The target is a fatty acid-binding protein from Digenea, with this sequence: MSAFIGSWKLCESQNFDEFLRELGVNFFIRKAASTSKPTITFDKFGDNGLKMKTETILKTTEQSFTFGEEFDETTIDGRQVKSTVTRDSDTQLTQVQKHDDGNTVIVRKIEGDMMVTTATFKNITSVRKYQRH

The starting design is a helical minibinder of 94 residues: PSLALRRRIRRLKREVRRARRNALRAIERGASNAGVRAALKALSDPGEQLVNAAEEAGDRDLIIAVYRLYFYVADRAYDHLKANGDPNPGSVFQ

Here is the predicted structure of the unmutated complex.
Amino acid sequence: MSAFIGSWKLCESQNFDEFLRELGVNFFIRKAASTSKPTITFDKFGDNGLKMKTETILKTTEQSFTFGEEFDETTIDGRQVKSTVTRDSDTQLTQVQKHDDGNTVIVRKIEGDMMVTTATFKNITSVRKYQRH
Amino acid sequence: PSLALRRRIRRLKREVRRARRNALRAIERGASNAGVRAALKALSDPGEQLVNAAEEAGDRDLIIAVYRLYFYVADRAYDHLKANGDPNPGSVFQ
Repeated sequence: MSAFIGSWKLCESQNFDEFLRELGVNFFIRKAASTSKPTITFDKFGDNGLKMKTETILKTTEQSFTFGEEFDETTIDGRQVKSTVTRDSDTQLTQVQKHDDGNTVIVRKIEGDMMVTTATFKNITSVRKYQRH
Repeated sequence: PSLALRRRIRRLKREVRRARRNALRAIERGASNAGVRAALKALSDPGEQLVNAAEEAGDRDLIIAVYRLYFYVADRAYDHLKANGDPNPGSVFQ
């Protein structure tokens, strides 16, 4: 759990525009999101969860969740979805966002000083790497 | 940037400001969901053109300003559509 705690700044991004396009995100929101270099901050939430703060050029959001417990979320493409975050190990998290036309699966792995985020929807995968900040 | 590009940016700024005002006014007055959607669409076209022109001019501040402006209006439209029974208010982001 402690491996994720702290702040992380985006430093590499691959295939994010195509991933957003597959989700159906319009031109404006796609370009804005692709221009952003978010900072993600994790803090403890309860005995078995995380608070995740995301800071972008558009807005700052916070979401608290307990591992294994479903929560409501509005995704970047405007969908209201049920999400669950599973702790796979001390260094890996998997988030599933349930969509009517398929799921988005987001895997976050700690690899050294980097957090590697892999987001997949249908056949499109985006990899975004964050450096501990 | 060229004189032609500067003139195009000025024209597009006027169009975007007008479209933004019209969309926010429609929302404030409680226009129909179709009316609010139309007003948001009327903003998106000149907004895209303005971003493209700002990119050509290398004006990052203007690009970011247009993104923030569009997002604010789209977010307000979403709230209006949701409050007024639209079956898919999130489509304003699609």

The site combines a helical stretch of the target, carrying F27, F28, I29, K31 and A32, with loop residues that include N26, I57 and L58. Most of these side chains are hydrophobic. The binder faces them mainly with helix 3, through Y67, R68, Y70 and F71, while E48 contributes from helix 2 and the binder's C-terminal end lies by target N26. All structures and changes in binding described here are computed from modelled interfaces, and none is measured. Each variant is made from the best design so far, called the reference, and compared with it.

The swap G47M puts a long side chain on helix 2, where the glycine only grazes target F28. The binder with G47M is predicted to bind less avidly than the reference. The model cannot place this variant reliably, so there are no new contacts to read. Methionine may need more room than exists beside the target's ring.

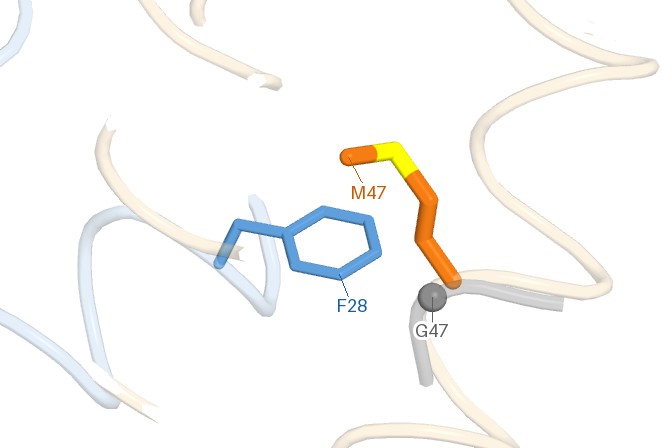
G47M beside target F28, with the old side chain in gray, the new one in orange and target residues in blue. These views use one predicted model apiece and draw its polar contacts as dashes; the description keeps to bonds found in a majority of the models.

R68A shortens a helix 3 arginine that donates a hydrogen bond to the backbone of target I57. The model suggests that the swap leaves affinity lower than before. Alanine merely brushes target L58, and its methyl group cannot form the hydrogen bond, so the likely cost is a lost link to that loop.

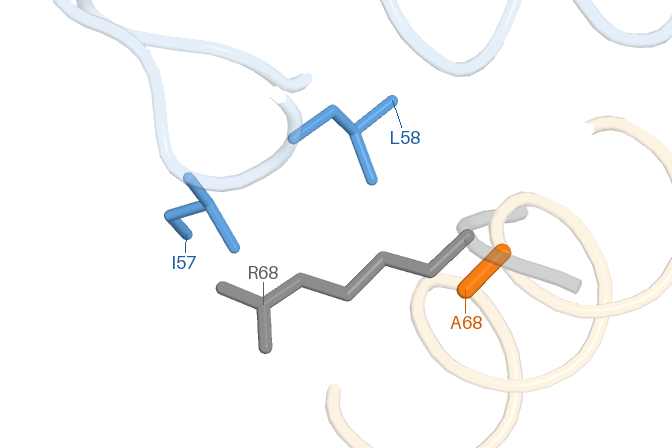
R68A with target I57 and L58.

V92F enlarges a helix 4 residue whose backbone hydrogen-bonds to target N26. The prediction is a regression from the reference. No dependable bound arrangement emerges. A backbone bond does not require valine as such, but a bulky ring could disturb how this end of the binder sits.

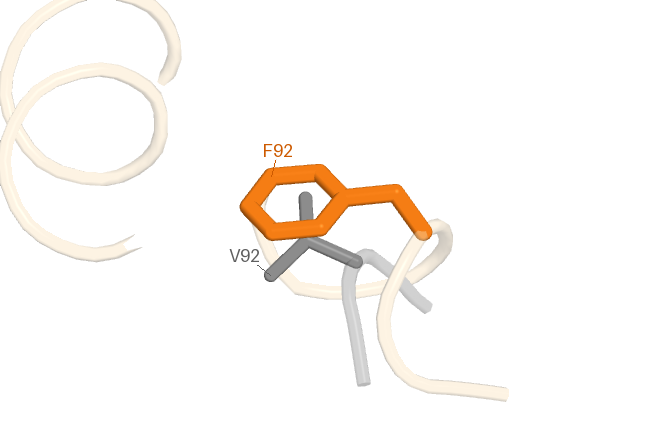
V92F on the binder, with no target residue near enough to draw.

Y70R replaces a helix 3 tyrosine that rests against target F28. Taken on its own, the swap appears in the model to disfavor binding strongly. The binder's placement becomes uncertain. A flexible, charged arginine is probably a poor substitute for a broad aromatic face next to phenylalanine.

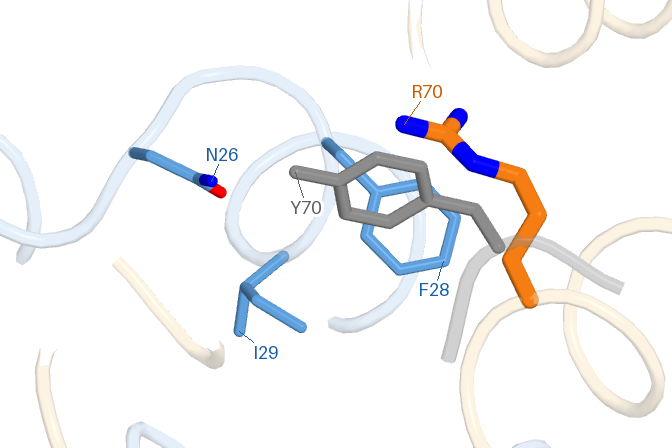
Y70R with target N26, F28 and I29.

G47A and E48N change neighbors on helix 2, where the glycine skims target F28 and the glutamate lies against target F27. With both installed, the design is expected to be an inferior binder. Both new residues contact target F28. Binder N52 gains a hydrogen bond to target K31, and binder I64 and Y67 reach target I57, but binder V92 loses its bond to target N26. Added contacts need not mean a better interface. Position 48 leaving target F27 may matter, though the two swaps cannot be separated.

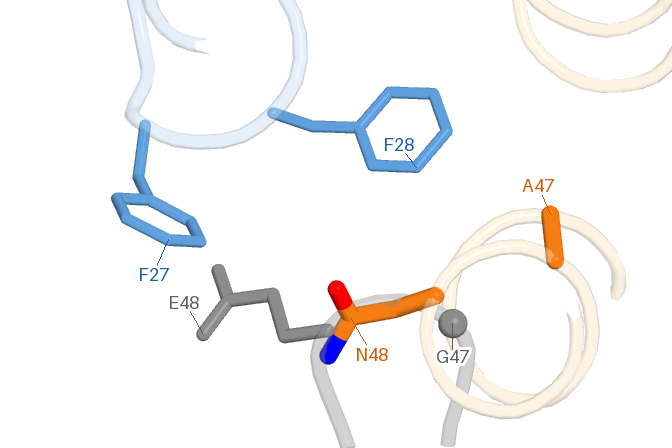
G47A and E48N with target F27 and F28.

Y70L offers an aliphatic side chain in place of the tyrosine that meets target F28. The swap is predicted to impair binding severely, and the model finds no convincing fit. Since both leucine and arginine fare badly here, the position seems to need the size or flat shape of the ring, which hydrophobicity alone does not supply.

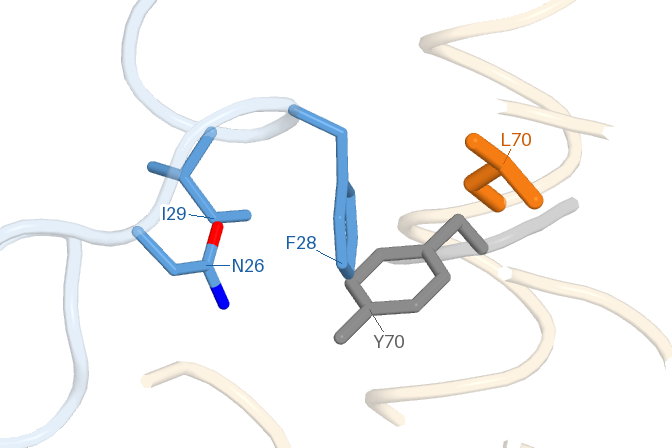
Y70L with target N26, F28 and I29.

I64F and Y67V redistribute bulk along helix 3. The isoleucine has only glancing contact with target I57, while the tyrosine lies on target K31 and A32. According to the model, this binder should bind more avidly than the reference, and both swaps are carried forward.

The binder shifts on the site. Its F64 nestles against target A32, T35, I57 and L58, and its V67 meets target F28 and A32. Binder V51, R60 and F71 gain contacts with target K31, T35 and F28, respectively. In exchange, F71 leaves target K59, and binder V92 and F93 lose backbone hydrogen bonds to target N26. The new ring plausibly bridges the target's helix and loop while the smaller valine lets the binder settle, but the credit belongs to the pair.

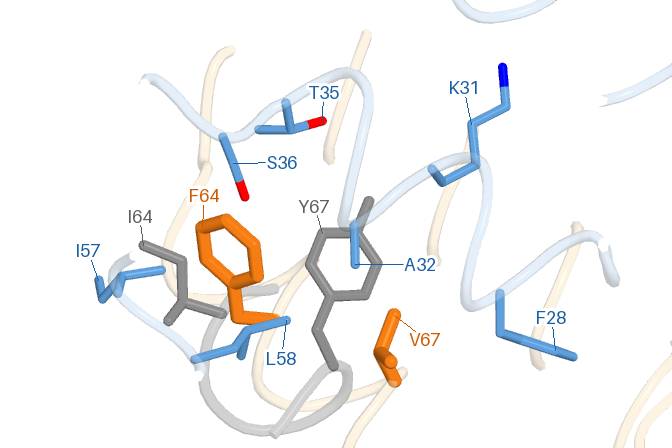
I64F and Y67V with target F28, K31, A32, T35, S36, I57 and L58.

N52D adds a negative charge on helix 2, where the asparagine lightly touches target F27 and K31. The model leaves affinity about where it was, and the swap is not kept. Aspartate makes the same faint contacts. A nearby lysine does not guarantee a useful salt bridge, perhaps because these charges remain surrounded by water.

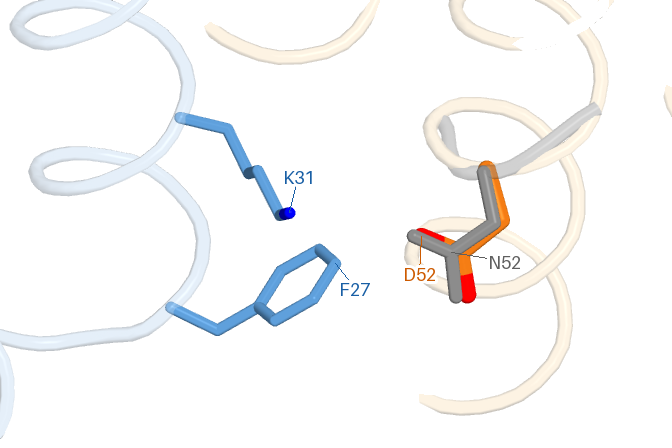
N52D with target F27 and K31.

V51M lengthens a helix 2 side chain seated among target F27, F28 and K31. The computed result is a step back from the reference. Methionine keeps those partners, while binder E55 gains contact with target K31 and binder V66 with target F28. The contacts do not explain the decline, although compact valine may fit with less strain.

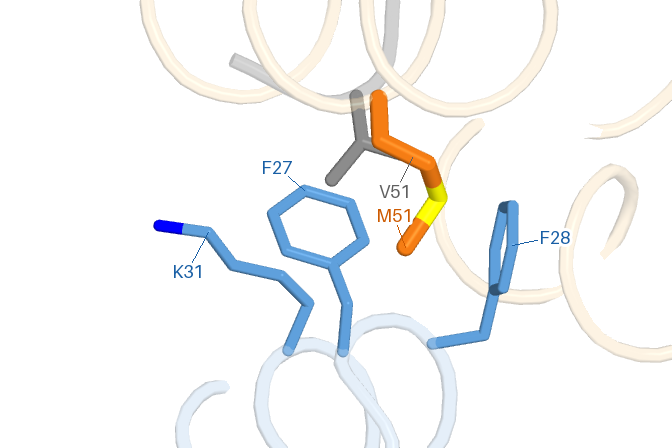
V51M with target F27, F28 and K31.

I63Q makes a helix 3 position polar, replacing an isoleucine that just reaches target K31 and T35. By itself, the swap appears binding-neutral in the prediction, so the reference stands. Glutamine is equally peripheral. Binder F71 gains target L58, and binder V92 and F93 recover their backbone bonds to target N26. Meanwhile binder S44 and E48 lose target F28, and binder R60 loses target T35. These changes may roughly cancel.

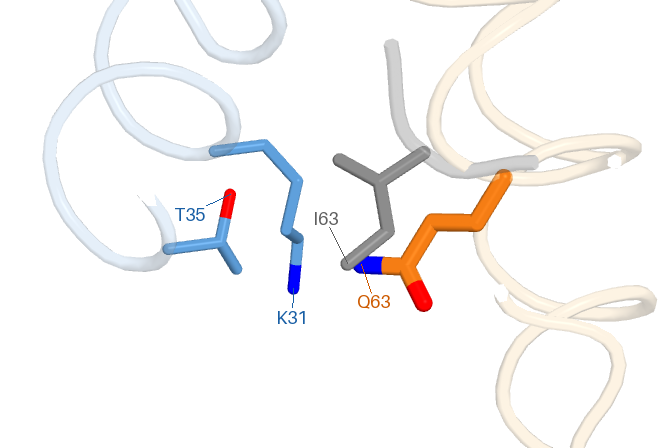
I63Q with target K31 and T35.

F64W enlarges the ring that sits against target A32, T35, I57 and L58. With tryptophan installed, the design is predicted to be a far inferior binder. The new ring touches the same residues, but binder V67 loses contact with target F28. One reading is that the larger indole props helix 3 away from the target.

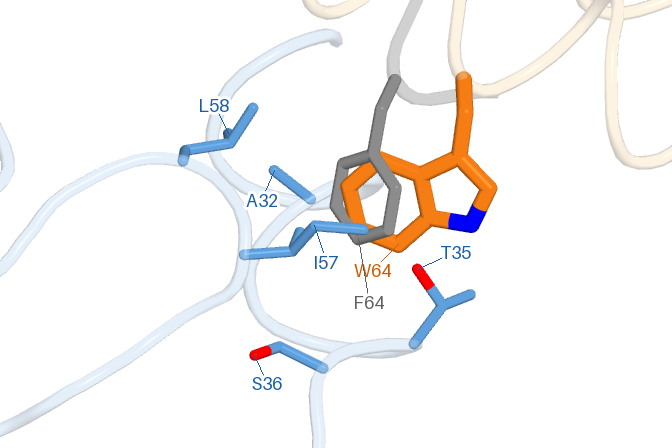
F64W with target A32, T35, S36, I57 and L58.

H80Y changes a residue farther along helix 3 that has no lasting contact with the target. The swap hardly moves predicted binding and is set aside. Tyrosine also stays clear of the target, which probably explains the indifference, even though binder R68 regains its hydrogen bond to the backbone of target I57.

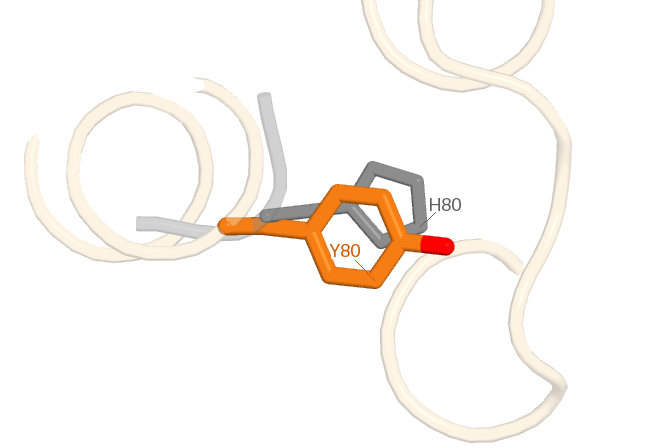
H80Y on the binder, with no target residue near enough to draw.

F93L trims a helix 4 residue that, in the current reference, only brushes target N26. The binder with F93L is expected to bind more avidly, and it becomes the reference. Leucine makes no persistent contact with the target, so the contacts leave this gain unexplained. An indirect effect on the binder's own packing is possible.

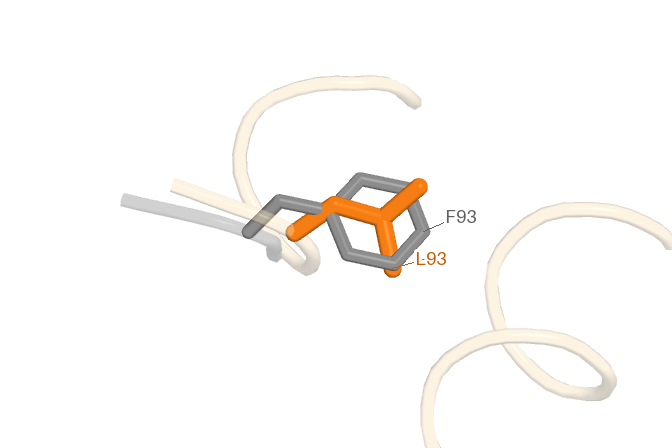
F93L on the binder, with no target residue near enough to draw.

E55N and F71I alter a helix 2 glutamate that forms a salt bridge with target K31 and a helix 3 ring that covers target F28 and I29. The model puts affinity lower than before. Asparagine loses steady contact with the target, and isoleucine retains only target I29, although binder I63 gains target T35 and binder F64 gains target S36. Losing the charge pair, the aromatic contact or both could account for the drop.

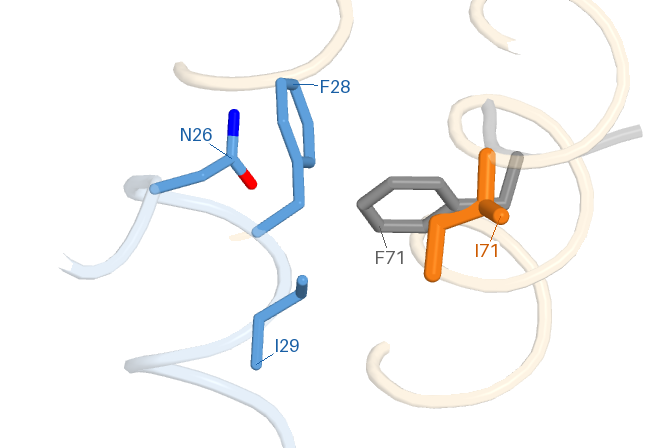
F71I with target N26, F28 and I29.

F64W is now paired with Q94M. The phenylalanine contacts target A32, T35, I57 and L58, and the terminal glutamine hydrogen-bonds through its backbone to target N26. The prediction is a large regression from the reference. Tryptophan keeps those partners and adds target S36, while methionine preserves the backbone bond. F64W is the likelier cause, given its similar effect alone on an earlier reference, and the effect of Q94M remains unknown.

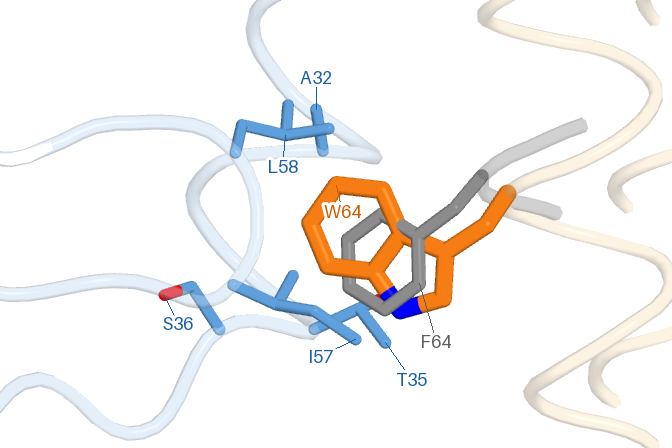
F64W with target A32, T35, S36, I57 and L58.

R60L and F64M replace a helix 3 arginine lying against target T35 and the ring spanning target A32, T35, I57 and L58. Taken together, they appear to disfavor binding in the model. Leucine still meets target T35, but methionine does not, and binder S44 loses target F28. A flexible chain may fill the space at position 64 less well than a phenyl ring, though either swap could contribute.

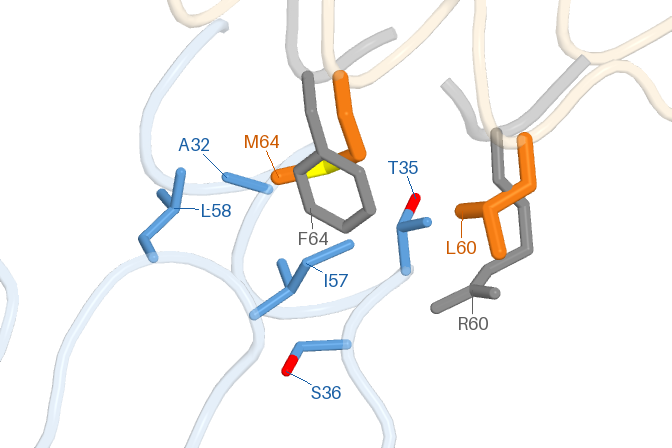
R60L and F64M with target A32, T35, S36, I57 and L58.

R60D reverses the charge of that same arginine beside target T35. With aspartate installed, the design is predicted to be a superior binder, and the swap joins the reference. Contact with target T35 persists, and binder R68 gains a hydrogen bond to the backbone of target I57. Target K37 is nearby, so replacing a positive charge with a negative one may improve the local electrostatics, although no salt bridge to it is seen.

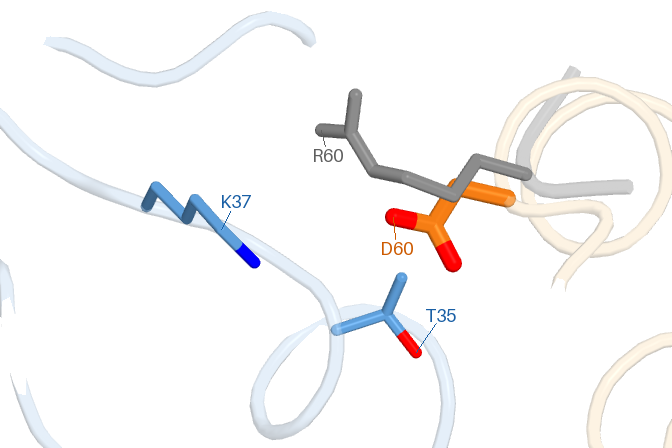
R60D with target T35 and K37.

E48Y and I63N change the glutamate resting on target F27 and F28 and the isoleucine at the fringe of target K31 and T35. The pair sharply impairs computed binding. Tyrosine keeps only target F27, asparagine just grazes target K31, and the binder moves. Its F71 gains target L58, its D75 forms a salt bridge with target K59, and its Y78 hydrogen-bonds to target Q80. However, binder V51, N52 and D60 lose target K31, F27 and T35, respectively. A bulky residue at 48 may dislodge helix 2, but I63N cannot be excluded.

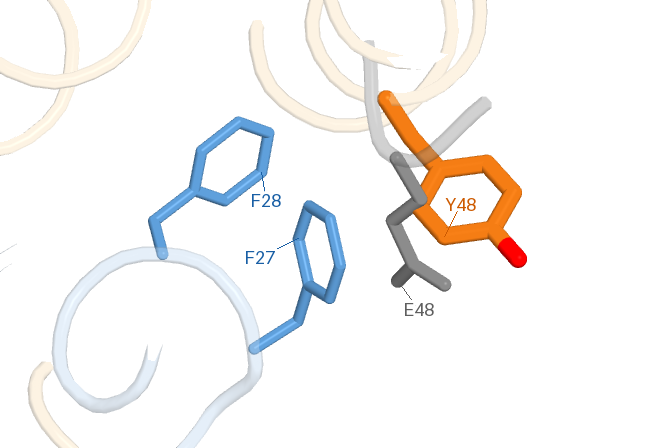
E48Y with target F27 and F28.

E48F and V51E replace the glutamate on target F27 and F28 and the valine among target F27, F28 and K31. This binder is predicted to bind far less avidly than the reference, and the model settles on no trustworthy arrangement. The ring might crowd the target's phenylalanines, and the new carboxylate might be costly to bury against them. Neither swap is kept.

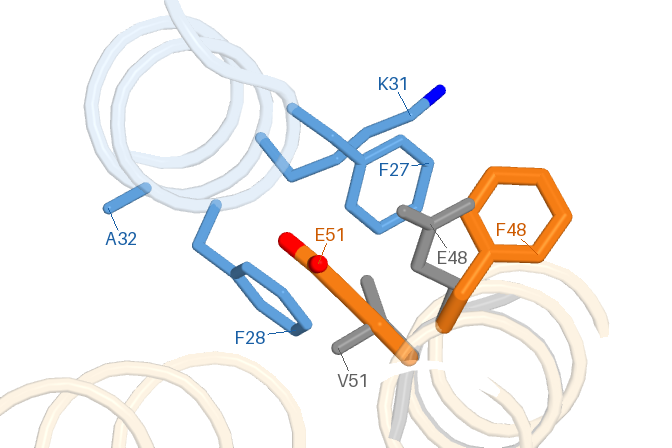
E48F and V51E laid onto the reference's pose, with target F27, F28, K31 and A32.

The best design overall carries R60D, I64F, Y67V and F93L. It is predicted to bind far better than the starting design, and its interface is modelled with confidence. Its sequence is: PSLALRRRIRRLKREVRRARRNALRAIERGASNAGVRAALKALSDPGEQLVNAAEEAGDDDLIFAVVRLYFYVADRAYDHLKANGDPNPGSVLQ

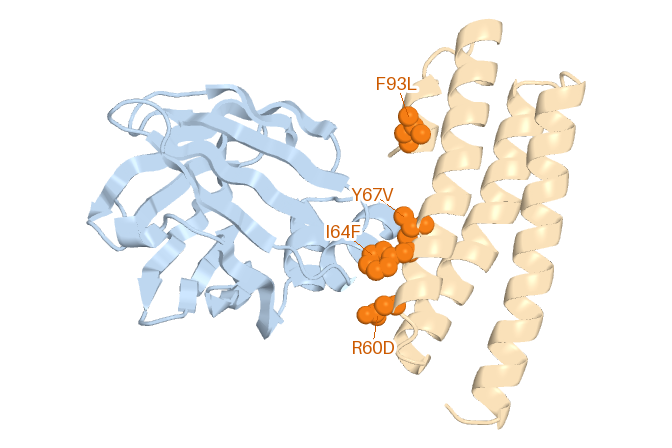
The whole final complex, with the target in pale blue, the binder in pale orange and the side chains that differ from the start as orange spheres.

The predictions favor a binder that surrounds target F28 and reaches across to the target loop bearing I57 and L58. On binder helix 3, that means aromatic Y70 and F71, together with a small hydrophobic V67 and a phenylalanine at 64 that spans helix and loop. Binder R68 supplies a long hydrogen-bond donor for the loop's backbone, and aspartate is preferred to arginine at 60. On helix 2, the favored arrangement keeps glycine at 47, with E48 and compact V51 against target F27 and F28, and binder E55 paired with target K31. The evidence for positions 48, 55, 67 and 71 comes only from paired swaps.

Near the binder's C terminus, the model prefers valine at 92 and leucine at 93 to phenylalanine, while it tolerates N52D, I63Q and H80Y elsewhere. It argues against removing the ring at 70, cutting back R68, placing tryptophan at 64 or adding bulk to the face of helix 2 that meets the target. For predicted binding at this site, a side chain that fits seems to matter more than one that is larger or touches more of the target.